# Reading a nanobody interface with a DUF779 protein

The surface this nanobody covers on its target, a DUF779 domain-containing protein from Bacteroidota, combines a short aromatic helix with neighbouring loops and a strand. All structures and outcomes here come from computer models, and none has been checked by experiment.

Target sequence: MIARVKMTEITANAVKQLQEKHGELFFFQSGGCCEGSQPLLYEKGSFYVGSRDVLLGNVNGCDYYMSPTEFKYWQYTELTIDAVPGVGVGGFSLESTIGLTFVTKSRLFTEEELVELNKLENSIAKI

Starting nanobody: QVQLVESGGGLVQPGRSLRLSCAASGYSVRYLALAWYRQAPGKQRELVASIAIGGTTNYADSVKGRFTISRDNGKNTVYLQMNSLKPEDTAVYYCNVFGTDYWGQGTQVTVSS

The two are predicted to dock like this:
Amino acid sequence: MIARVKMTEITANAVKQLQEKHGELFFFQSGGCCEGSQPLLYEKGSFYVGSRDVLLGNVNGCDYYMSPTEFKYWQYTELTIDAVPGVGVGGFSLESTIGLTFVTKSRLFTEEELVELNKLENSIAKI
Amino acid sequence: QVQLVESGGGLVQPGRSLRLSCAASGYSVRYLALAWYRQAPGKQRELVASIAIGGTTNYADSVKGRFTISRDNGKNTVYLQMNSLKPEDTAVYYCNVFGTDYWGQGTQVTVSS
Repeated sequence: MIARVKMTEITANAVKQLQEKHGELFFFQSGGCCEGSQPLLYEKGSFYVGSRDVLLGNVNGCDYYMSPTEFKYWQYTELTIDAVPGVGVGGFSLESTIGLTFVTKSRLFTEEELVELNKLENSIAKI
Repeated sequence: QVQLVESGGGLVQPGRSLRLSCAASGYSVRYLALAWYRQAPGKQRELVASIAIGGTTNYADSVKGRFTISRDNGKNTVYLQMNSLKPEDTAVYYCNVFGTDYWGQGTQVTVSS
């Protein structure tokens, strides 16, 4: 099944470790030319998700949200969340507590993938 | 697969204008967020301007009011209009699908008397 967001094994292991310590988690990626394009991991309830923020999917038990402004940049790309060591000091993102920083890798969806993704999301959005 | 080709660079005097083009193939620019970056000798590459899907634009403070990014869907091309050029604008300018590894090869802009 096609998805907008996935994660590397390193990231999945980090998220599992943090879920065991903190409970329910979610990702948020906000827009901007600087730091706002980085995915941030929060405890559920510690950060307000607005009604216009876009849910890209659920990855490893975490909802992944993106601001509407950021979505205008990433709408047609598949995102892979990766983790790199030795950074993340003093940030608000939970992975910094275990010596990691989440980063994104991306690729463009093919036209066939976009058609499939749009069909799936239209059927889901009709609640 | 998307390919980007920049053109329109050159040597110009301060205060003059240039228009850079980024021609895309293999993907419609209508569905791309595109950015211009530049890299001057001895400096890190910096974002100059971006155009989101839907046309919202953003600019670095150093170029606001002088540079304009635009999109022509019919020509599958994104432009950077550079007015009132300064020596500090001297750099290689790169077109990029924002946030991805899809880059053009770059075009040199040199502003010198």

Numbering runs sequentially along each chain rather than following an antibody scheme. Every substitution is in the nanobody, and each candidate is compared with the baseline, the best design so far.

## Y31→L and G99→A

Y31 in CDR1 packs against target Y76, and the backbone of G99 in CDR3 hydrogen-bonds to target S106. Would Y31→L with G99→A be worth keeping?

No, predicted binding declines sharply, and no reliable pose emerges. Leucine may be a poor replacement for the aromatic ring, though alanine could also be responsible.

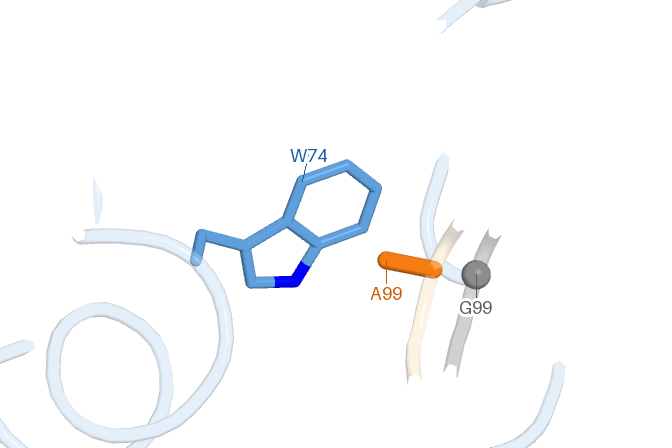
G99→A is shown near target W74, with the old side chain in gray, the new one in orange and target residues in blue. The close-ups each come from a single predicted structure, whose polar contacts are dashed; only those that persist from model to model count as bonds in the text.

## Y31→W and G99→N

Starting again from those contacts with target Y76 and S106, does Y31→W with G99→N compromise binding?

No, it is a large predicted improvement, and this candidate becomes the baseline. W31 packs against target E111, L114 and V115 and hydrogen-bonds to E111. N99 keeps the S106 bond, packs against target W74 and hydrogen-bonds to the backbone of target Y73. Nanobody Y27 gains packing on target residues 109–111, while nanobody L32 and S50 lose contacts with target L108 and Y73, respectively.

Tryptophan's broad ring and NH plausibly suit a helix offering both hydrophobic and acidic groups, and asparagine's amide suits exposed backbone. Neither can be credited alone.

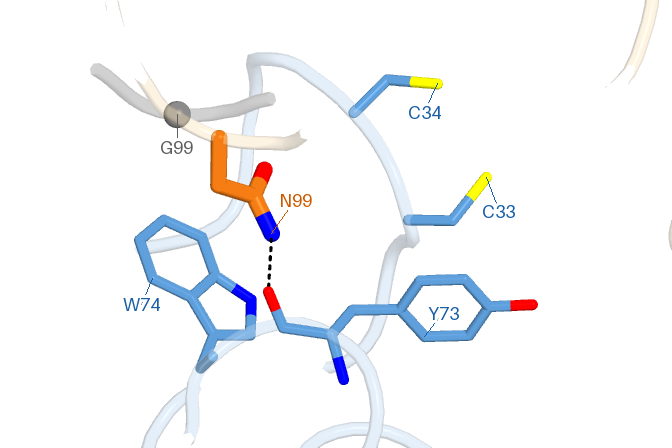
G99→N is shown with target C33, C34, Y73 and W74.

## Y27→V and S28→R

In CDR1, Y27 lies across target residues 108–111 and L114, hydrogen-bonding to the F109 backbone. S28 bonds to target E111 through backbone and side chain. How does Y27→V with S28→R compare?

It is predicted to bind far more weakly, with no dependable pose. Valine probably cannot span tyrosine's patch, and arginine's attraction to glutamate, if it contributes, is insufficient.

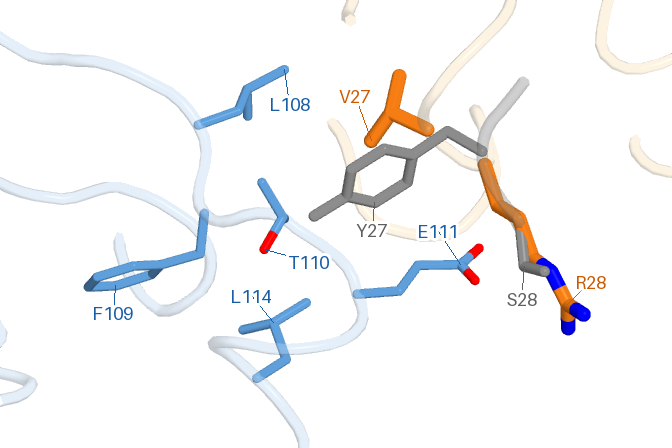
Y27→V and S28→R are shown with target L108, F109, T110, E111 and L114.

## I53→Y and N99→E

I53 in CDR2 packs against target Q75 and Y76, while N99 touches target Y73, W74 and S106. Should I53→Y with N99→E be adopted?

No, modelled binding drops steeply and the placement becomes uncertain. Glutamate adds a charge and lacks asparagine's side-chain hydrogen-bond donor, a possible cause, though this pair cannot separate the two effects.

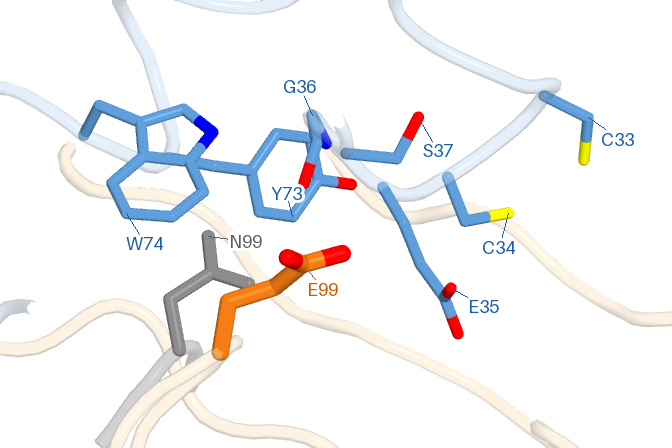
N99→E is shown with target C33, C34, E35, G36, S37, Y73 and W74.

## S28→D and W31→Y

S28 and W31 both hydrogen-bond to target E111, and W31 also covers target L114 and V115. Does S28→D with W31→Y compromise binding?

Yes, severely, according to the model, which finds no convincing complex. Aspartate may repel E111, and tyrosine offers less surface than tryptophan.

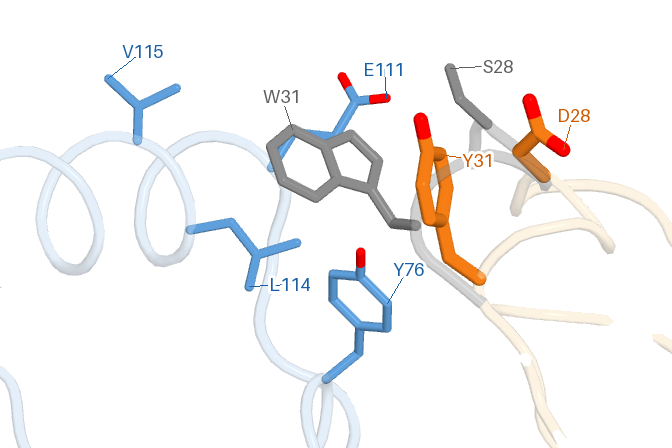
W31→Y and S28→D are shown with target Y76, E111, L114 and V115.

## Y27→R and T100→F

Y27 covers the target stretch from L108 to L114, whereas T100 in CDR3 only grazes target Y76 and T77. How does Y27→R with T100→F bind?

Much more weakly, by prediction, and without a settled orientation. Flexible, charged arginine may replace a flat ring poorly, or phenylalanine may crowd the interface.

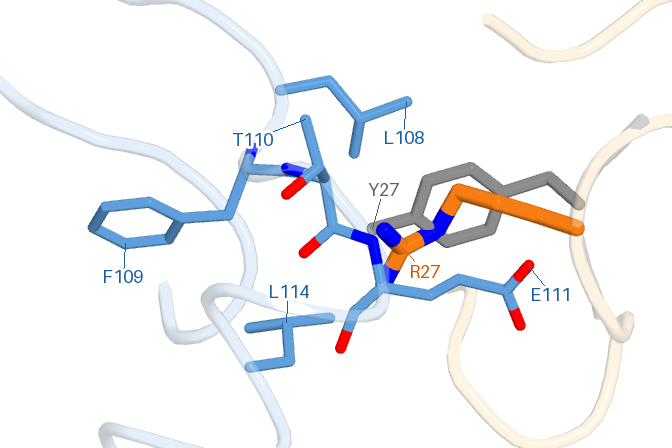
Y27→R, laid onto the baseline's pose, is shown with target L108, F109, T110, E111 and L114.

## Y27→H and W31→Y

Y27 and W31 both pack against target E111 and L114. Would Y27→H with W31→Y be worth keeping?

No, computed binding falls heavily, leaving no trustworthy pose. Both positions stay aromatic but shrink, suggesting that aromatic character alone is not enough.

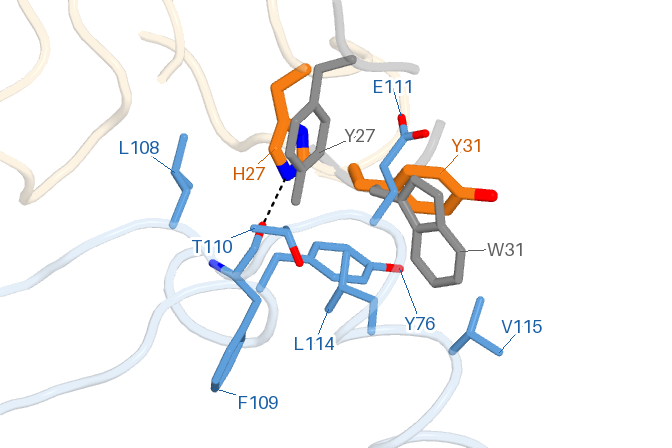
Y27→H and W31→Y are shown with target Y76, L108, F109, T110, E111, L114 and V115.

## S50→N and F98→R

S50 in CDR2 brushes target Y73. F98 in CDR3 packs against target C33, C34 and Y73, and its backbone bonds to target Y76. Does S50→N with F98→R compromise binding?

Yes, the predicted loss is large, and docking becomes unreliable. Placing a charge among these largely nonpolar side chains could be costly, although N50 may contribute.

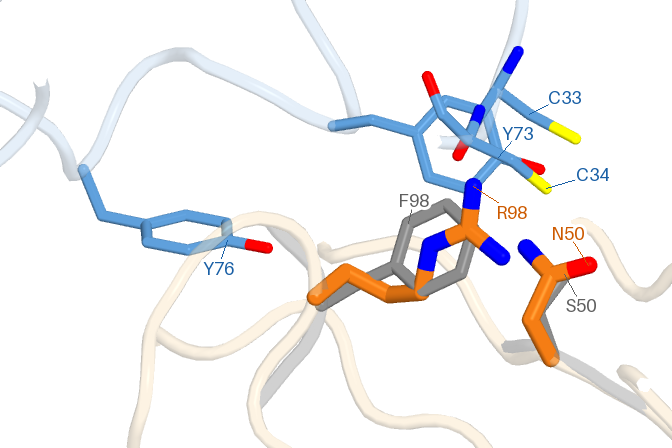
F98→R and S50→N, laid onto the baseline's pose, are shown with target C33, C34, Y73 and Y76.

## W31→Y and A33→P

W31 rests on target E111, L114 and V115. A33 in CDR1 packs against target Y73 and Y76, with a backbone hydrogen bond to Y76. How does W31→Y with A33→P compare?

It is expected to bind far more weakly, and no clear pose forms. Proline removes the backbone NH and restricts the loop, which may compound the loss of tryptophan.

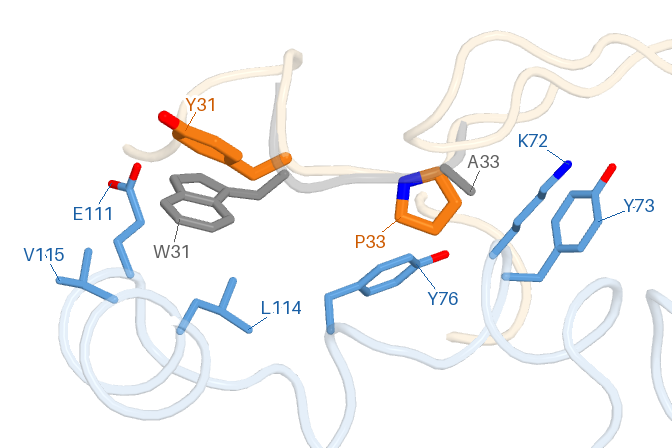
W31→Y and A33→P, laid onto the baseline's pose, are shown with target K72, Y73, Y76, E111, L114 and V115.

## S28→N and T56→H

S28 hydrogen-bonds to target E111, and T56 in CDR2 makes glancing contact with target K72. Should S28→N with T56→H be adopted?

No, predicted binding declines greatly, with no credible placement. Asparagine may miss serine's bonding geometry, but the contacts do not readily explain so large an effect.

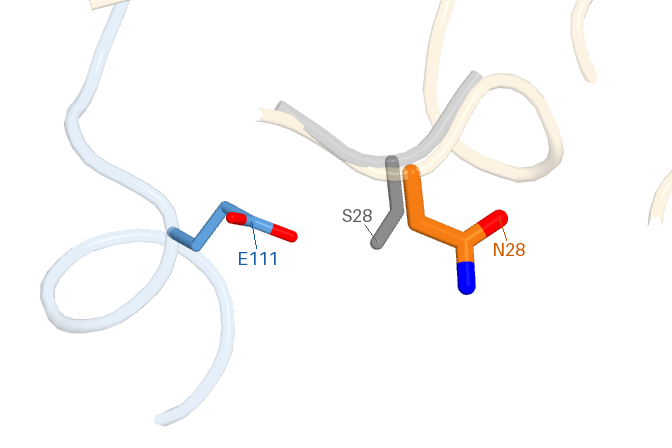
S28→N, laid onto the baseline's pose, is shown with target E111.

## S50→G and F98→L

S50 skims target Y73, and F98 packs against that ring and target C33 and C34. Does S50→G with F98→L compromise binding?

Yes, modelled binding suffers badly and the pose is unresolved. Leucine stays hydrophobic, so ring shape may matter here, or glycine may loosen CDR2.

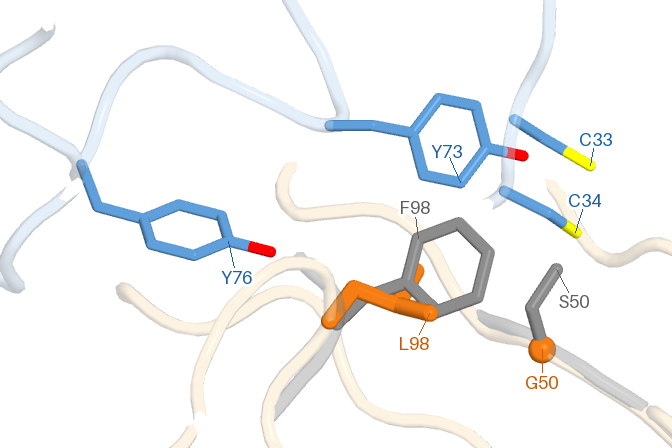
F98→L and S50→G, laid onto the baseline's pose, are shown with target C33, C34, Y73 and Y76.

## A33→P and F98→R

A33 and F98 each pack against target Y73 and make backbone hydrogen bonds to target Y76. How does A33→P with F98→R bind?

Far more weakly in the prediction, which yields no firm arrangement. Both substitutions have appeared in other weak pairs, and together they probably disturb the grip on these two tyrosines.

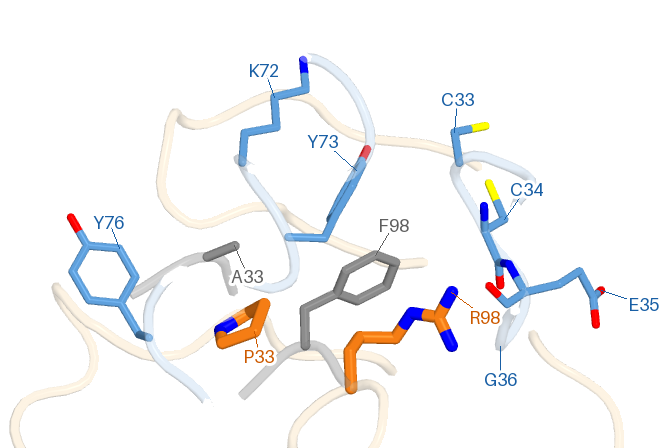
F98→R and A33→P are shown with target C33, C34, E35, G36, K72, Y73 and Y76.

## A33→G and A52→I

A33 touches target Y73 and Y76, while A52 in CDR2 touches target K72 and Y73. Would A33→G with A52→I be worth keeping?

No, computed binding deteriorates sharply, without a well-defined complex. Alanine may fit closely at both sites, with glycine leaving a gap and isoleucine adding too much bulk.

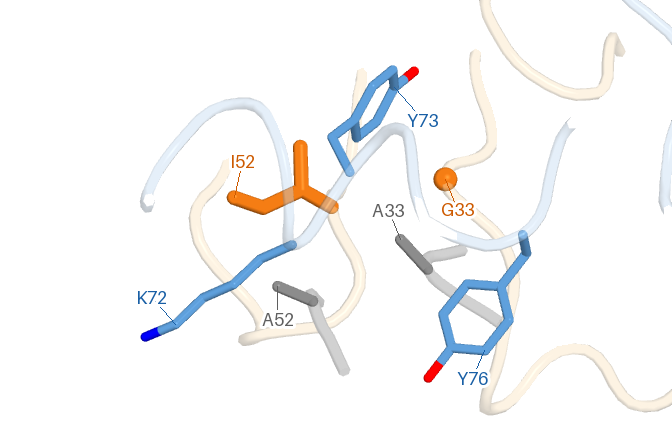
A33→G and A52→I are shown with target K72, Y73 and Y76.

## S50→T and I53→Y

S50 scarcely reaches target Y73, and I53 packs against target Q75 and Y76. Does S50→T with I53→Y compromise binding?

No, it is a predicted improvement, and both substitutions join the baseline. T50 hydrogen-bonds to target Y73. Y53 packs against target K72 and Q75 and forms a backbone-to-backbone bond with K72, while nanobody W31 gains a backbone bond to Q75.

Threonine's branching may orient its hydroxyl, and tyrosine's ring suits long polar side chains, though their shares are unknown. Since Y53 is accommodated here, N99→E looks the likelier problem in their earlier pairing.

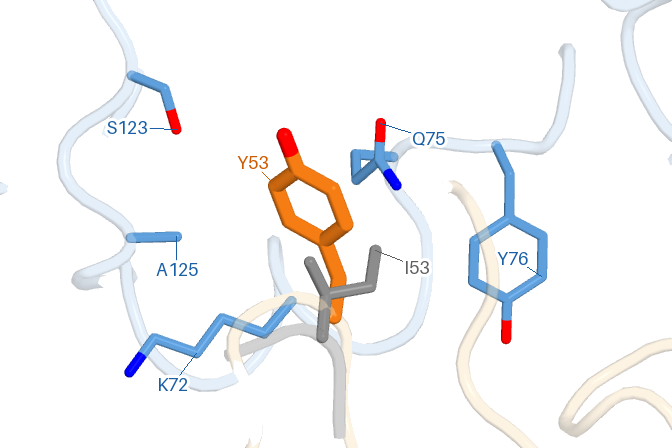
I53→Y is shown with target K72, Q75, Y76, S123 and A125.

## S28→R and Y53→M

S28 bonds twice to target E111, and Y53 engages target K72 and Q75. How does S28→R with Y53→M compare?

It is predicted to bind much more weakly, although a pose remains. R28 keeps only the backbone bond to E111, forming no salt bridge. M53 retains Q75 but loses K72, and nanobody W31 loses its bond to Q75. These losses plausibly add up.

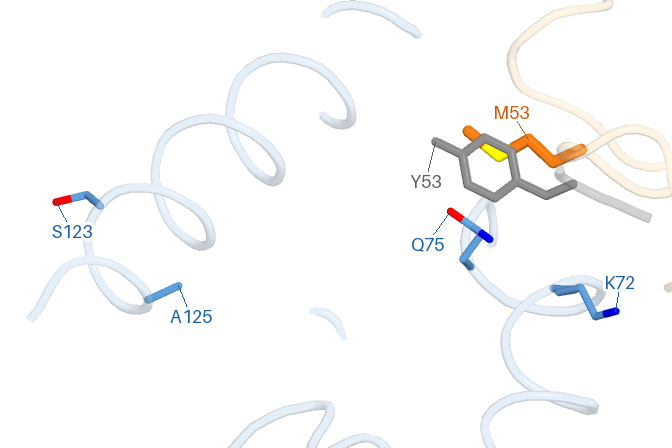
Y53→M is shown with target K72, Q75, S123 and A125.

## Y27→F and Y102→E

Y27 hydrogen-bonds to the target F109 backbone, and both it and Y102 in CDR3 pack against target L108. Should Y27→F with Y102→E be adopted?

No, predicted binding plunges, and no reliable pose survives. Phenylalanine lacks the hydroxyl that probably makes that bond, and glutamate is a poor partner for leucine. Either could be responsible.

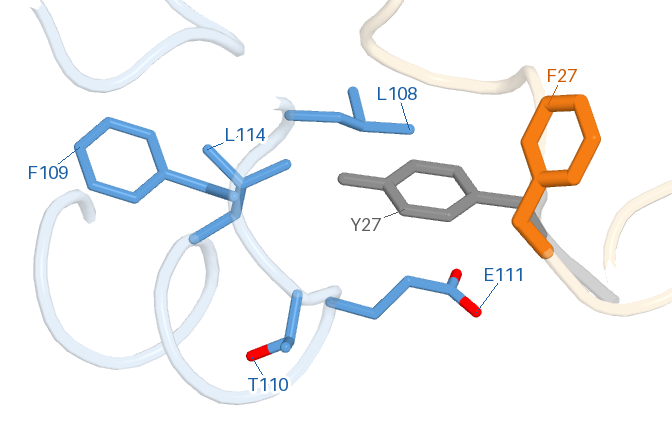
Y27→F, laid onto the baseline's pose, is shown with target L108, F109, T110, E111 and L114.

## The resulting design

The best design carries Y31→W, S50→T, I53→Y and G99→N. It is predicted to bind far better than the starting nanobody, with a confidently modelled interface.

Final nanobody: QVQLVESGGGLVQPGRSLRLSCAASGYSVRWLALAWYRQAPGKQRELVATIAYGGTTNYADSVKGRFTISRDNGKNTVYLQMNSLKPEDTAVYYCNVFNTDYWGQGTQVTVSS

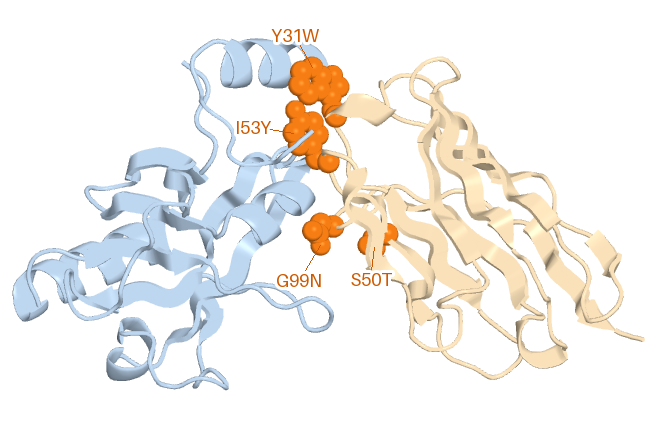
The final complex shows the target in pale blue, the nanobody in pale orange and side chains that differ from the start as orange spheres.

## What this target wants

Along target L108–V115, the predictions favor large aromatics that can also hydrogen-bond, nanobody Y27 and W31, supported by a small hydroxyl at S28 facing E111 and by Y102 on L108.

Around target K72–Y76, they favor small side chains at nanobody A33 and A52, an aromatic F98 against Y73, a hydroxyl at T50, a ring at Y53 and a neutral amide at N99.

They disfavor shrinking the CDR1 aromatics, placing proline or glycine at nanobody position 33, and introducing charges at positions 27, 28, 98, 99 or 102. Because every candidate changes two residues, these preferences remain inferences from pairs.